The target is a GDSL-like lipase/acylhydrolase family protein from Micrococcaceae, possibly a single domain of it.

Target sequence: MHVHTRNIRLFSVGSRTLTGVGDARGLGWLGRVLAKTHAPDLVIESYPLVFPDETTEQLSERWEPEVLPRLAQQETENRMIIAVPHDPIVTMGSSARARLHLANILDRAAQHNLSTFVVGPTPAQDQETNAHLAQLNAAYQDVAERRGVTYIDALTDLVNHQNFNEDVMINDGLPGQSAYGLIAWLVLNRGWFEWLGIADPSIHG

The starting binder is an antibody Fv: VH: EVQLVESGGGLVKPGGSLRLSCAASGYTITDYGSHWVRQAPGKGLEWIGYINASYGSQHYNEKFKTRFTISVDKAKNSAYLQMNSLRAEDTAVYYCTRKDAETKNFAYWGQGTLVTVSS VL: DIQMTQSPSSLSASVGDRVTITCRASEDINNRLAWYQQKPGKVPKLLIYDASKLYTGVPSRFSGTGSGTDYTLTISSLQPEDVATYFCQQYRSLPLTFGQGTKLEIK

This is the structural model for those sequences.
């Protein structure tokens, strides 16, 4: 008889959406994803380490001091989700700098043996911003794929989604319950179970 | 205890510029969208746009997009409306407003600040 | 842009009267409708949201009904303090738009 618990210490950094802000259920997309994550003898401890109003540059400077002291030192797996920040307002034209900051985060995470999973930007409400986000999304995807890091495109299928757009409009750009559910669906269906190396429970049930 | 106080209104000549301020208290301004709404004398309400700095979101009514800009100063807990190329039809009381977290509708309004565009 | 048209533009009624104000949207707004009250010289106050839900602290004599494109604000028994201009507002899509207002006076 072999009883062996697989323990994962899961760190999540980046976007304020990781907190579930705006969700009446208090789950956000991360809570919904974790609620659907089941496998025999699997234990996931979730450590959201989110700083409000954070840019990708600020994240690149903050994440190591926050995550490294919390790493497990034994057979527990250390894994990290990066939900890319929406770099605000002031500089919409510098995708090259944001690309470099993400690359640095991923390279440093690899040096610490952190398996990473990246969720890209979600849509804004105006076409001009979404055109910029599309360029940023492509840049981030390229950075992650060159490193063999799983990247979830959270923009392309949501940018014209009626329920997503209504929900974020009502919440002044933040997701509500419906939009969080759509983000969670993309995460669950576009690489989550593969990244964890477990079967999708909904396929076997 | 949520309070919004507008200032910076006054008389300005056509073609001029003006920056309105909205000082927030009782909450952190970057936690919510800051909206601007105006009301011409004896007329209805007209939505200008909003900014939510913590998520990088903003949107303007197309009528104002080329002349008006909304911004936030986190250190001063304040929002601003920069108005350029002002015209007589821009004469109005300008309100800043914020949505209620539960109802998602404009429950918090400042007292308004009057802008008069006249030669 | 979704146009909001209120009717009537003004009305006079006596204390105790049942008052109705209507609001029509140029397209289906799926109950994404709010009503505001603006007393003379004052700022707007939220009365009703989601077409029919009463905001906190608003007297129960105010109610909202409707669906699709047609919505109604009702004051079941008009009080002197209800003298105001009333606005509907849609939040189905951006830009957010208001009706032109209905001025209510006491006879």
């Amino acid at each position: 008889m072999h009883v062996h618990t697989r323990n994962i210490r899961l760190f999540s950094v980046g976007s304020r959406t990781l907190t579930g802000v705006g969700d009446a259920r208090g789950l956000g997309w991360l809570g919904r994803v974790l609620a659907k994550t089941h496998a025999p003898d699997l234990v996931i401890e979730s450590y959201p380490l989110v700083f409000p109003d954070e840019t990708t540059e600020q994240l690149s400077e903050r994440w190591e001091p926050e995550v490294l002291p919390r790493l497990a030192q034994q057979e527990t797996e250390n894994r990290m989700i990066i939900a890319v920040p929406h770099d605000p307002i002031v500089t919409m034209g510098s995708s090259a700098r944001a690309r470099l900051h993400l690359a640095n985060i991923l390279d440093r995470a690899a040096q610490h043996n952190l398996s990473t999973f990246v969720v890209g930007p979600t849509p804004a409400q105006d076409q001009e911003t979404n055109a910029h986000l599309a360029q940023l999304n492509a840049a981030y995807q390229d950075v992650a794929e060159r490193r063999g890091v799983t990247y979830i495109d959270a923009l392309t299928d949501l940018v014209n989604h009626q329920n997503f757009n209504e929900d974020v409009m009502i919440n002044d750009g933040l997701p509500g319950q419906s939009a969080y559910g759509l983000i969670a669906w993309l995460v669950l269906n576009r690489g989550w179970f593969e990244w964890l190396g477990i079967a999708d429970p909904s396929i076997h049930g | 205890e949520v309070q919004l106080v507008e200032s910076g209104g006054g008389l300005v000549k056509p073609g001029g510029s003006l920056r309105l301020s909205c000082a927030a208290s009782g909450y952190t301004i970057t936690d919510y969208g800051s909206h601007w709404v105006r009301q011409a004398p004896g007329k209805g309400l007209e939505w200008i746009g909003y900014i939510n700095a913590s998520y990088g979101s903003q949107h303007y009514n197309e009528k104002f997009k080329t002349r008006f800009t909304i911004s936030v100063d986190k250190a001063k807990n304040s929002a601003y409306l920069q108005m350029n190329s002002l015209r007589a039809e821009d004469t109005a009381v300008y309100y800043c407003t914020r949505k209620d977290a539960e109802t998602k509708n404009f429950a918090y309004w400042g007292q308004g600040t009057l802008v008069t565009v006249s030669s | 842009d979704i146009q909001m048209t209120q009717s009537p533009s003004s009305l006079s009624a006596s204390v105790g009267d049942r008052v109705t104000i209507t609001c029509r949207a140029s397209e289906d707004i799926n109950n994404r409708l709010a009503w505001y009250q603006q007393k003379p010289g004052k700022v707007p106050k939220l009365l009703i949201y989601d077409a029919s839900k009463l905001y906190t602290g608003v007297p129960s004599r105010f109610s909202g009904t409707g669906s699709g494109t047609d919505y109604t604000l009702t004051i079941s028994s008009l009080q002197p303090e209800d003298v105001a201009t009333y606005f509907c507002q849609q939040y189905r899509s951006l830009p957010l738009t208001f009706g032109q207002g209905t001025k209510l006076e006491i006879k």

The site spans helices and loops, including Arg16, His86, Gln125 and the stretch from Glu166 to Leu174. Numbering runs sequentially along each chain, without an antibody numbering scheme. Binder residues are labelled heavy-chain or light-chain, and unlabelled residues are the target's.

Every structure and outcome here is computed, and no binding has been measured. Each variant is built on and compared with the working design, the best so far, beginning with the starting Fv.

## Variant 1

Does binding drop with heavy-chain Y50R and light-chain R92L?

Prediction: Yes, sharply. Heavy-chain Arg50 gains a salt bridge to Asp172 but loses the tyrosine's packing on Gln125 and hydrogen bond to the Gly173 backbone. Light-chain Leu92 gives up a salt bridge to Glu166 and only grazes Met169. Either loss could be responsible.

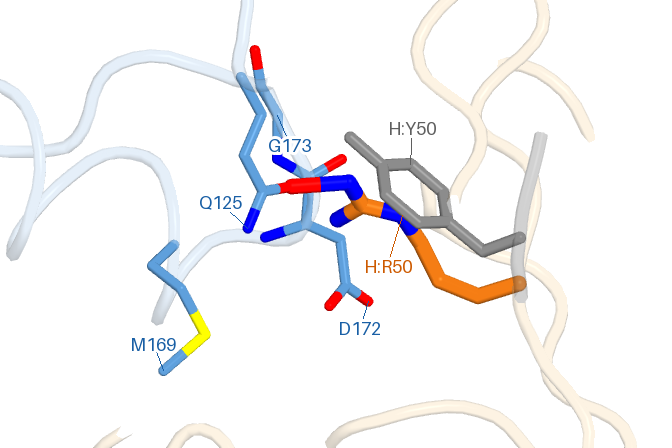
Heavy-chain Y50R near Gln125, Asp172 and Gly173, with the old side chain gray, the new one orange and target residues blue. Dashes in these pictures mark polar contacts in a single prediction; the text goes by what most predictions agree on, which may be fewer bonds.

## Variant 2

How do heavy-chain T30N and A53H affect affinity?

Prediction: Affinity increases. In CDR-H1, heavy-chain Asn30 hydrogen-bonds to the target's Asp53, which threonine only brushed. In CDR-H2, alanine had no lasting contact, whereas heavy-chain His53 packs against Asp172 and Leu174 and hydrogen-bonds to the backbone of Asn171 and Asp172. Both plausibly help, although heavy-chain Tyr50 loses some contact. The pair joins the working design.

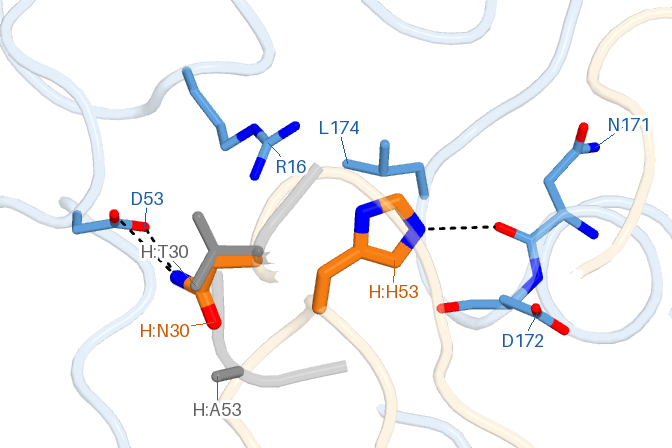
Heavy-chain A53H and T30N near the target's Asp53, Asp172 and Leu174, with the old binder laid onto the new pose.

## Variant 3

Weaker or stronger: the binder with heavy-chain Y50H and H53D?

Prediction: Much weaker. Heavy-chain His50 keeps the tyrosine's contacts with Gln125 and Asp172, but heavy-chain Asp53 holds none of the histidine's. That loss, with a negative charge placed near Asp172, is the likelier cause, though neither edit is tested alone.

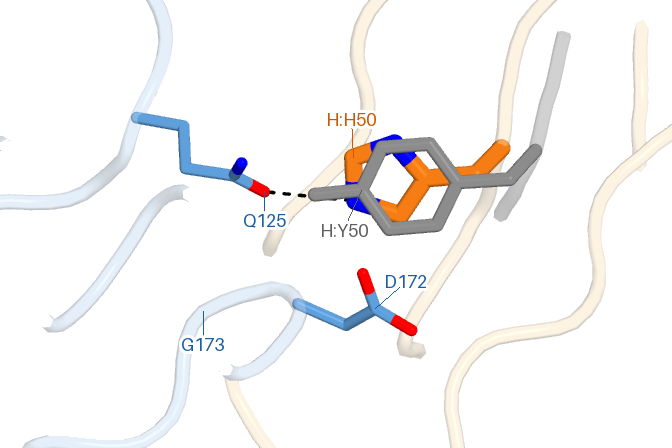
Heavy-chain Y50H near Gln125, Asp172 and Gly173.

## Variant 4

What happens to binding with heavy-chain Y55H?

Prediction: It gets far weaker. In the working design, this CDR-H2 tyrosine packs against His86, Met92, Ala124 and Leu133 and hydrogen-bonds to the backbone of Ile89 and Thr122. Histidine retains only the packing on His86 and Ala124. Its smaller, more polar ring seems unable to fill this largely hydrophobic pocket.

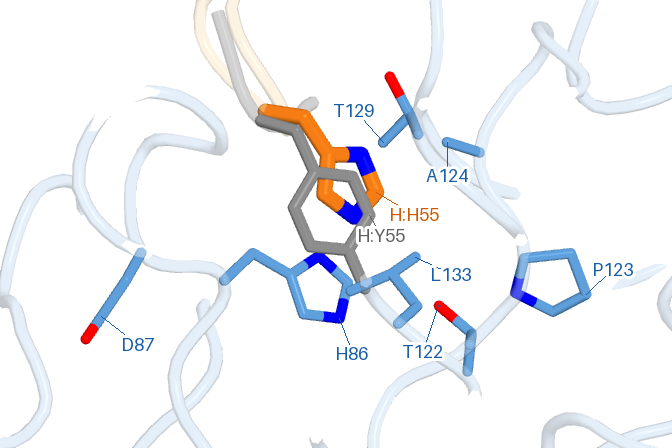
Heavy-chain Y55H near His86, Thr122, Ala124 and Leu133.

## Variant 5

Does binding drop with heavy-chain Y55T?

Prediction: Yes, steeply. The model cannot place this variant reliably, so its contacts are unknown. Threonine is shorter still than histidine, which supports the inference that the pocket needs tyrosine's bulk and reach.

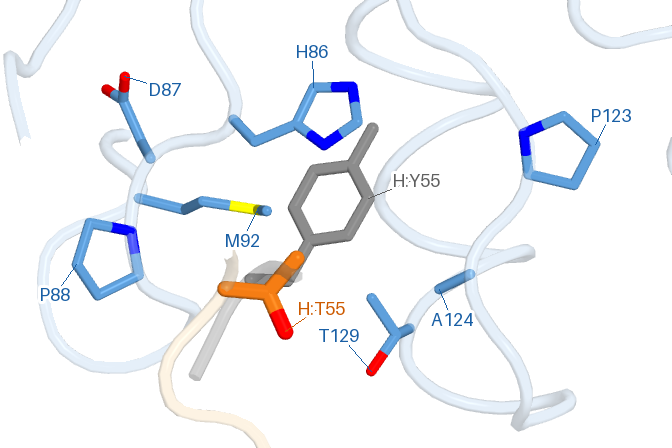
Heavy-chain Y55T near His86, Met92 and Ala124, with the variant laid onto the earlier design's pose.

## Variant 6

What do heavy-chain K99N and light-chain Y91F do to affinity?

Prediction: Affinity decreases. In CDR-H3, heavy-chain Lys99 forms a salt bridge with Asp172 and a hydrogen bond to the Ile170 backbone. Asparagine offers only a neutral hydrogen bond to Asp172. Light-chain Phe91 packs more firmly on Ile170 than tyrosine did, so the missing charge is the more probable cost.

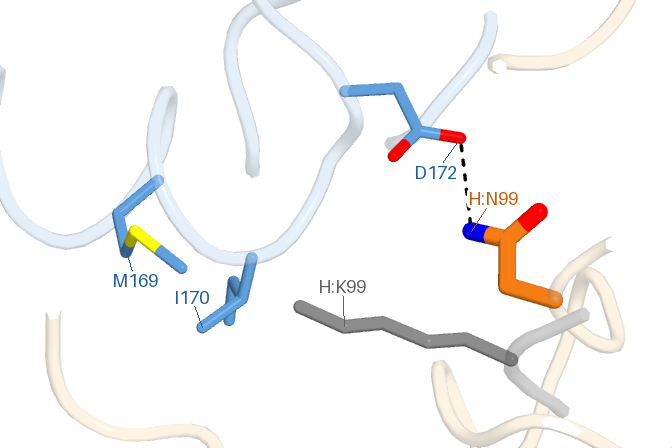
Heavy-chain K99N near Met169, Ile170 and Asp172.

## Variant 7

Is the binder weaker or stronger with heavy-chain G33R and light-chain L94F?

Prediction: Far weaker. No dependable pose emerges. Heavy-chain Gly33 lies just against Asp172, where arginine may not fit despite its complementary charge. Light-chain Leu94 rests on Met169, and a rigid ring could disturb that fit too.

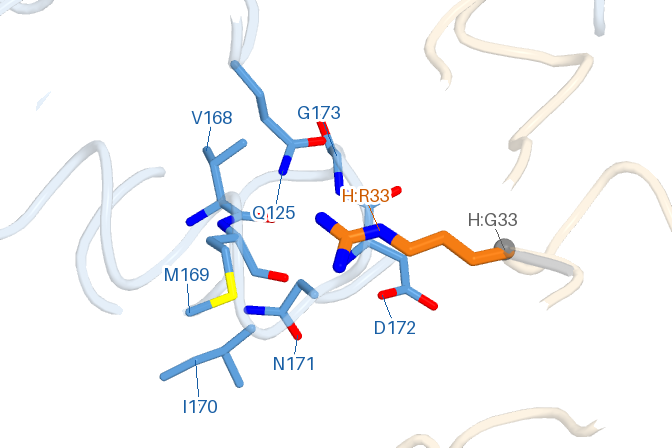
Heavy-chain G33R near Gln125, Asp172 and Gly173, with the variant laid onto the earlier design's pose.

## Variant 8

What happens to binding if we make heavy-chain S54E and light-chain R92F?

Prediction: It weakens greatly. The modelled arrangement is too uncertain to give new contacts. Heavy-chain Ser54 had hydrogen-bonded to His86 and the Gly173 backbone, and glutamate brings bulk and charge to that spot. Light-chain Phe92 cannot form arginine's salt bridge to Glu166. Both edits are suspects.

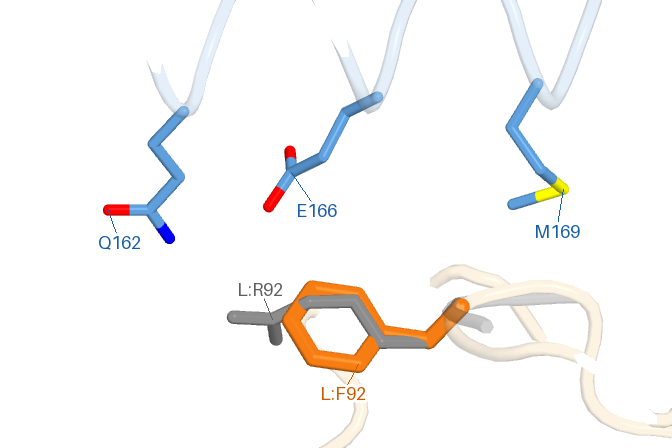
Light-chain R92F near Gln162, Glu166 and Met169, with the variant laid onto the earlier design's pose.

## Variant 9

Does binding drop with heavy-chain S54N?

Prediction: Yes, it drops. Asparagine loses serine's contacts with His86 and Gly173 and lies against Arg16 instead. Its larger polar group appears poorly matched to the space serine occupied.

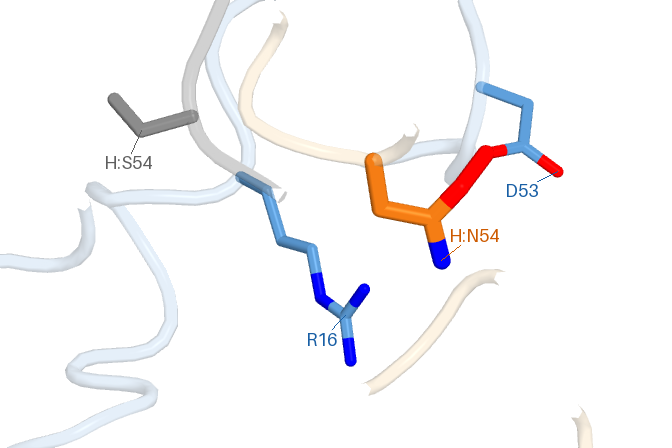
Heavy-chain S54N near the target's Arg16 and Asp53, with the old binder laid onto the new pose.

## Variant 10

How does affinity respond to heavy-chain G33L and light-chain L94N?

Prediction: Affinity decreases greatly. Again the binder finds no trustworthy placement. Heavy-chain Leu33 may crowd Asp172, while light-chain Asn94 replaces the hydrophobic partner of Met169 with a polar one. These positions change together here, as in variant 7, so their effects cannot be separated.

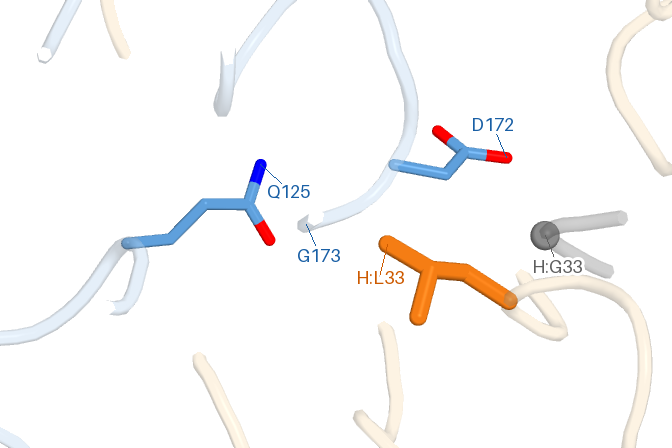
Heavy-chain G33L near Gln125, Asp172 and Gly173.

## Variant 11

Weaker or stronger: the binder with heavy-chain N52S and A101L?

Prediction: Stronger. Heavy-chain Ser52 keeps asparagine's hydrogen bond to Gln125 and adds one to the Asp172 backbone, perhaps because the shorter side chain lets CDR-H2 sit closer. Heavy-chain Leu101 lightly touches Val21, Asn171 and Leu174, where alanine had no stable contact. Meanwhile, heavy-chain Asp31 trades its salt bridge with Arg16 for packing and a backbone hydrogen bond. Neither edit can take sole credit, and both are carried forward.

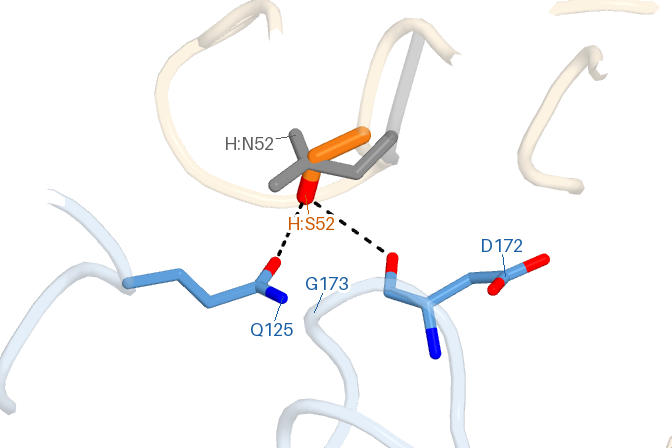
Heavy-chain N52S near Gln125, Asp172 and Gly173.

## Variant 12

What happens to binding with heavy-chain K99Y and L101I?

Prediction: It gets much weaker. Heavy-chain Tyr99 still bonds to the Ile170 backbone and packs on Asn171 and Asp172, but the salt bridge is gone. Heavy-chain Ile101, like leucine, makes only glancing contacts. This again suggests that Asp172 needs a charged partner.

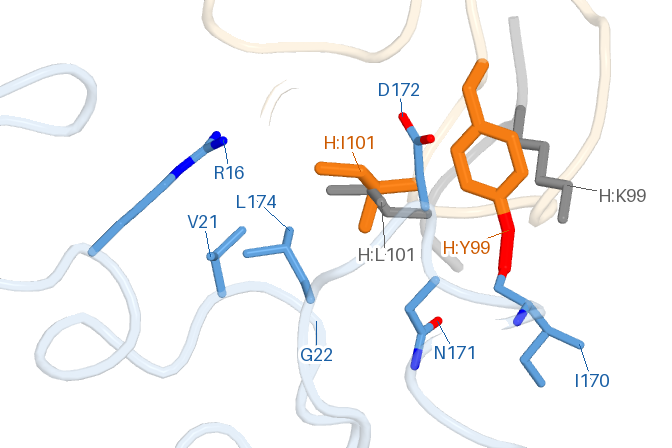
Heavy-chain K99Y and L101I near Val21, Ile170, Asp172 and Leu174.

## Variant 13

Does binding drop with heavy-chain S54I?

Prediction: No, it climbs. Isoleucine gives up serine's hydrogen bond to His86 but packs against His86, Gly173 and Leu174. Nonpolar contact apparently repays that loss, and the comparison with asparagine suggests that added bulk suits this spot when it is hydrophobic. The edit enters the working design.

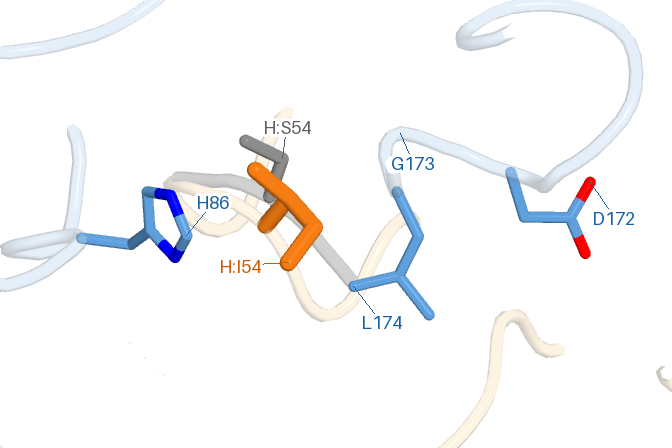
Heavy-chain S54I near His86, Gly173 and Leu174.

## Variant 14

How do heavy-chain D31Y and light-chain Y91R change affinity?

Prediction: Affinity falls steeply. Heavy-chain Tyr31 packs on Arg16 but loses the backbone hydrogen bond to it. Light-chain Arg91 still packs on Ile170, though it puts a charge beside that hydrophobic residue. Farther away, heavy-chain Tyr55 loses Met92, and heavy-chain His59 loses Gln125 and Asp126, suggesting a wider shift in fit.

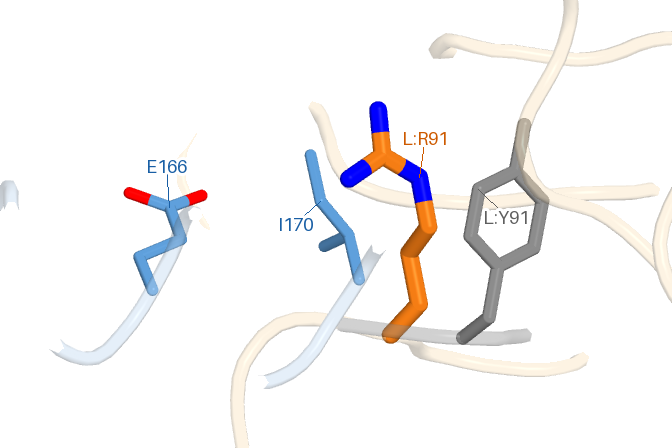
Light-chain Y91R near Glu166 and Ile170.

## Variant 15

Is the binder weaker or stronger with heavy-chain D31N and K99L?

Prediction: Much weaker. Heavy-chain Asn31 still hydrogen-bonds to Arg16. Heavy-chain Leu99 packs on Asp172 but supplies neither the salt bridge nor the bond to Ile170, and heavy-chain Ser52 and His53 also lose hydrogen bonds. Removing the lysine is the likely problem, although it is never tested alone.

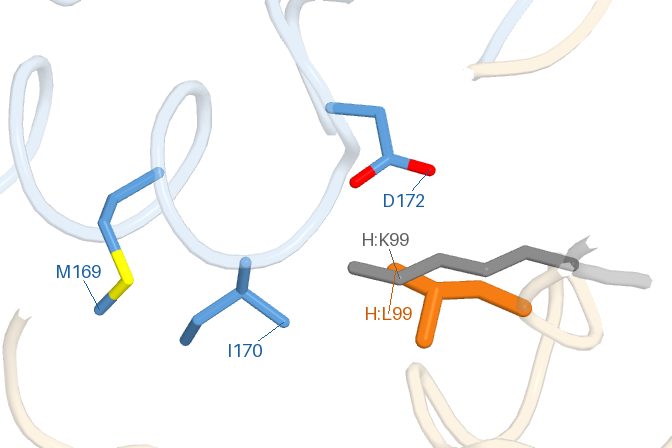
Heavy-chain K99L near Met169, Ile170 and Asp172.

## Variant 16

What happens to binding with heavy-chain D31Y and light-chain Y91L?

Prediction: It weakens sharply. Heavy-chain Tyr31 loses the bond to Arg16 and only skims Leu174. Light-chain Leu91 makes faint contact with Met169 and Ile170, where tyrosine packed on Ile170. Heavy-chain Lys104 also loses its hydrogen bond to the Gly22 backbone. Either edit could have loosened the interface.

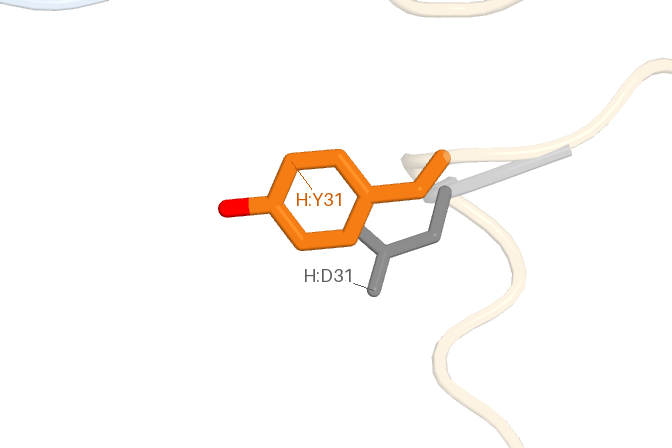
Heavy-chain D31Y, with the old binder laid onto the new pose and no target residue close enough to draw.

## What the predictions favor

The best design is variant 13, carrying heavy-chain T30N, N52S, A53H, S54I and A101L. Its interface is modelled with confidence, and it is predicted to bind far better than the starting Fv.

Final sequence: VH: EVQLVESGGGLVKPGGSLRLSCAASGYTINDYGSHWVRQAPGKGLEWIGYISHIYGSQHYNEKFKTRFTISVDKAKNSAYLQMNSLRAEDTAVYYCTRKDLETKNFAYWGQGTLVTVSS VL: DIQMTQSPSSLSASVGDRVTITCRASEDINNRLAWYQQKPGKVPKLLIYDASKLYTGVPSRFSGTGSGTDYTLTISSLQPEDVATYFCQQYRSLPLTFGQGTKLEIK

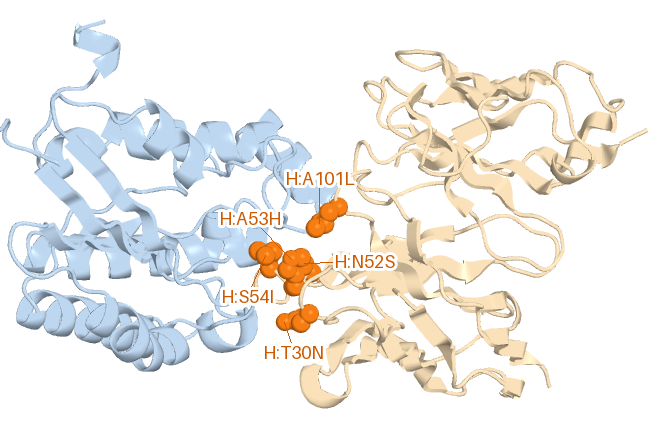
The whole final complex, with the target pale blue, the binder pale orange and the side chains that differ from the start as orange spheres.

The clearest predicted preferences, from single edits, lie in CDR-H2: heavy-chain Tyr55 fills the pocket around His86, Met92 and Leu133, and hydrophobic heavy-chain Ile54 packs against Gly173 and Leu174. Avoid shrinking the tyrosine or putting a larger polar residue in place of the isoleucine.

Paired edits give less certain guidance. The predictions favor positive charges facing the target's acids: heavy-chain Lys99 at Asp172 and light-chain Arg92 at Glu166. They favor hydrogen-bonding side chains in heavy-chain Asn30, Tyr50, Ser52 and His53, and nonpolar cover for Ile170 and Met169 from light-chain Tyr91 and Leu94. Heavy-chain Leu101 accompanies a gain but makes little contact. Avoid removing those salt bridges or placing an acid at heavy-chain position 53, and be wary of bulk at heavy-chain positions 31 and 33.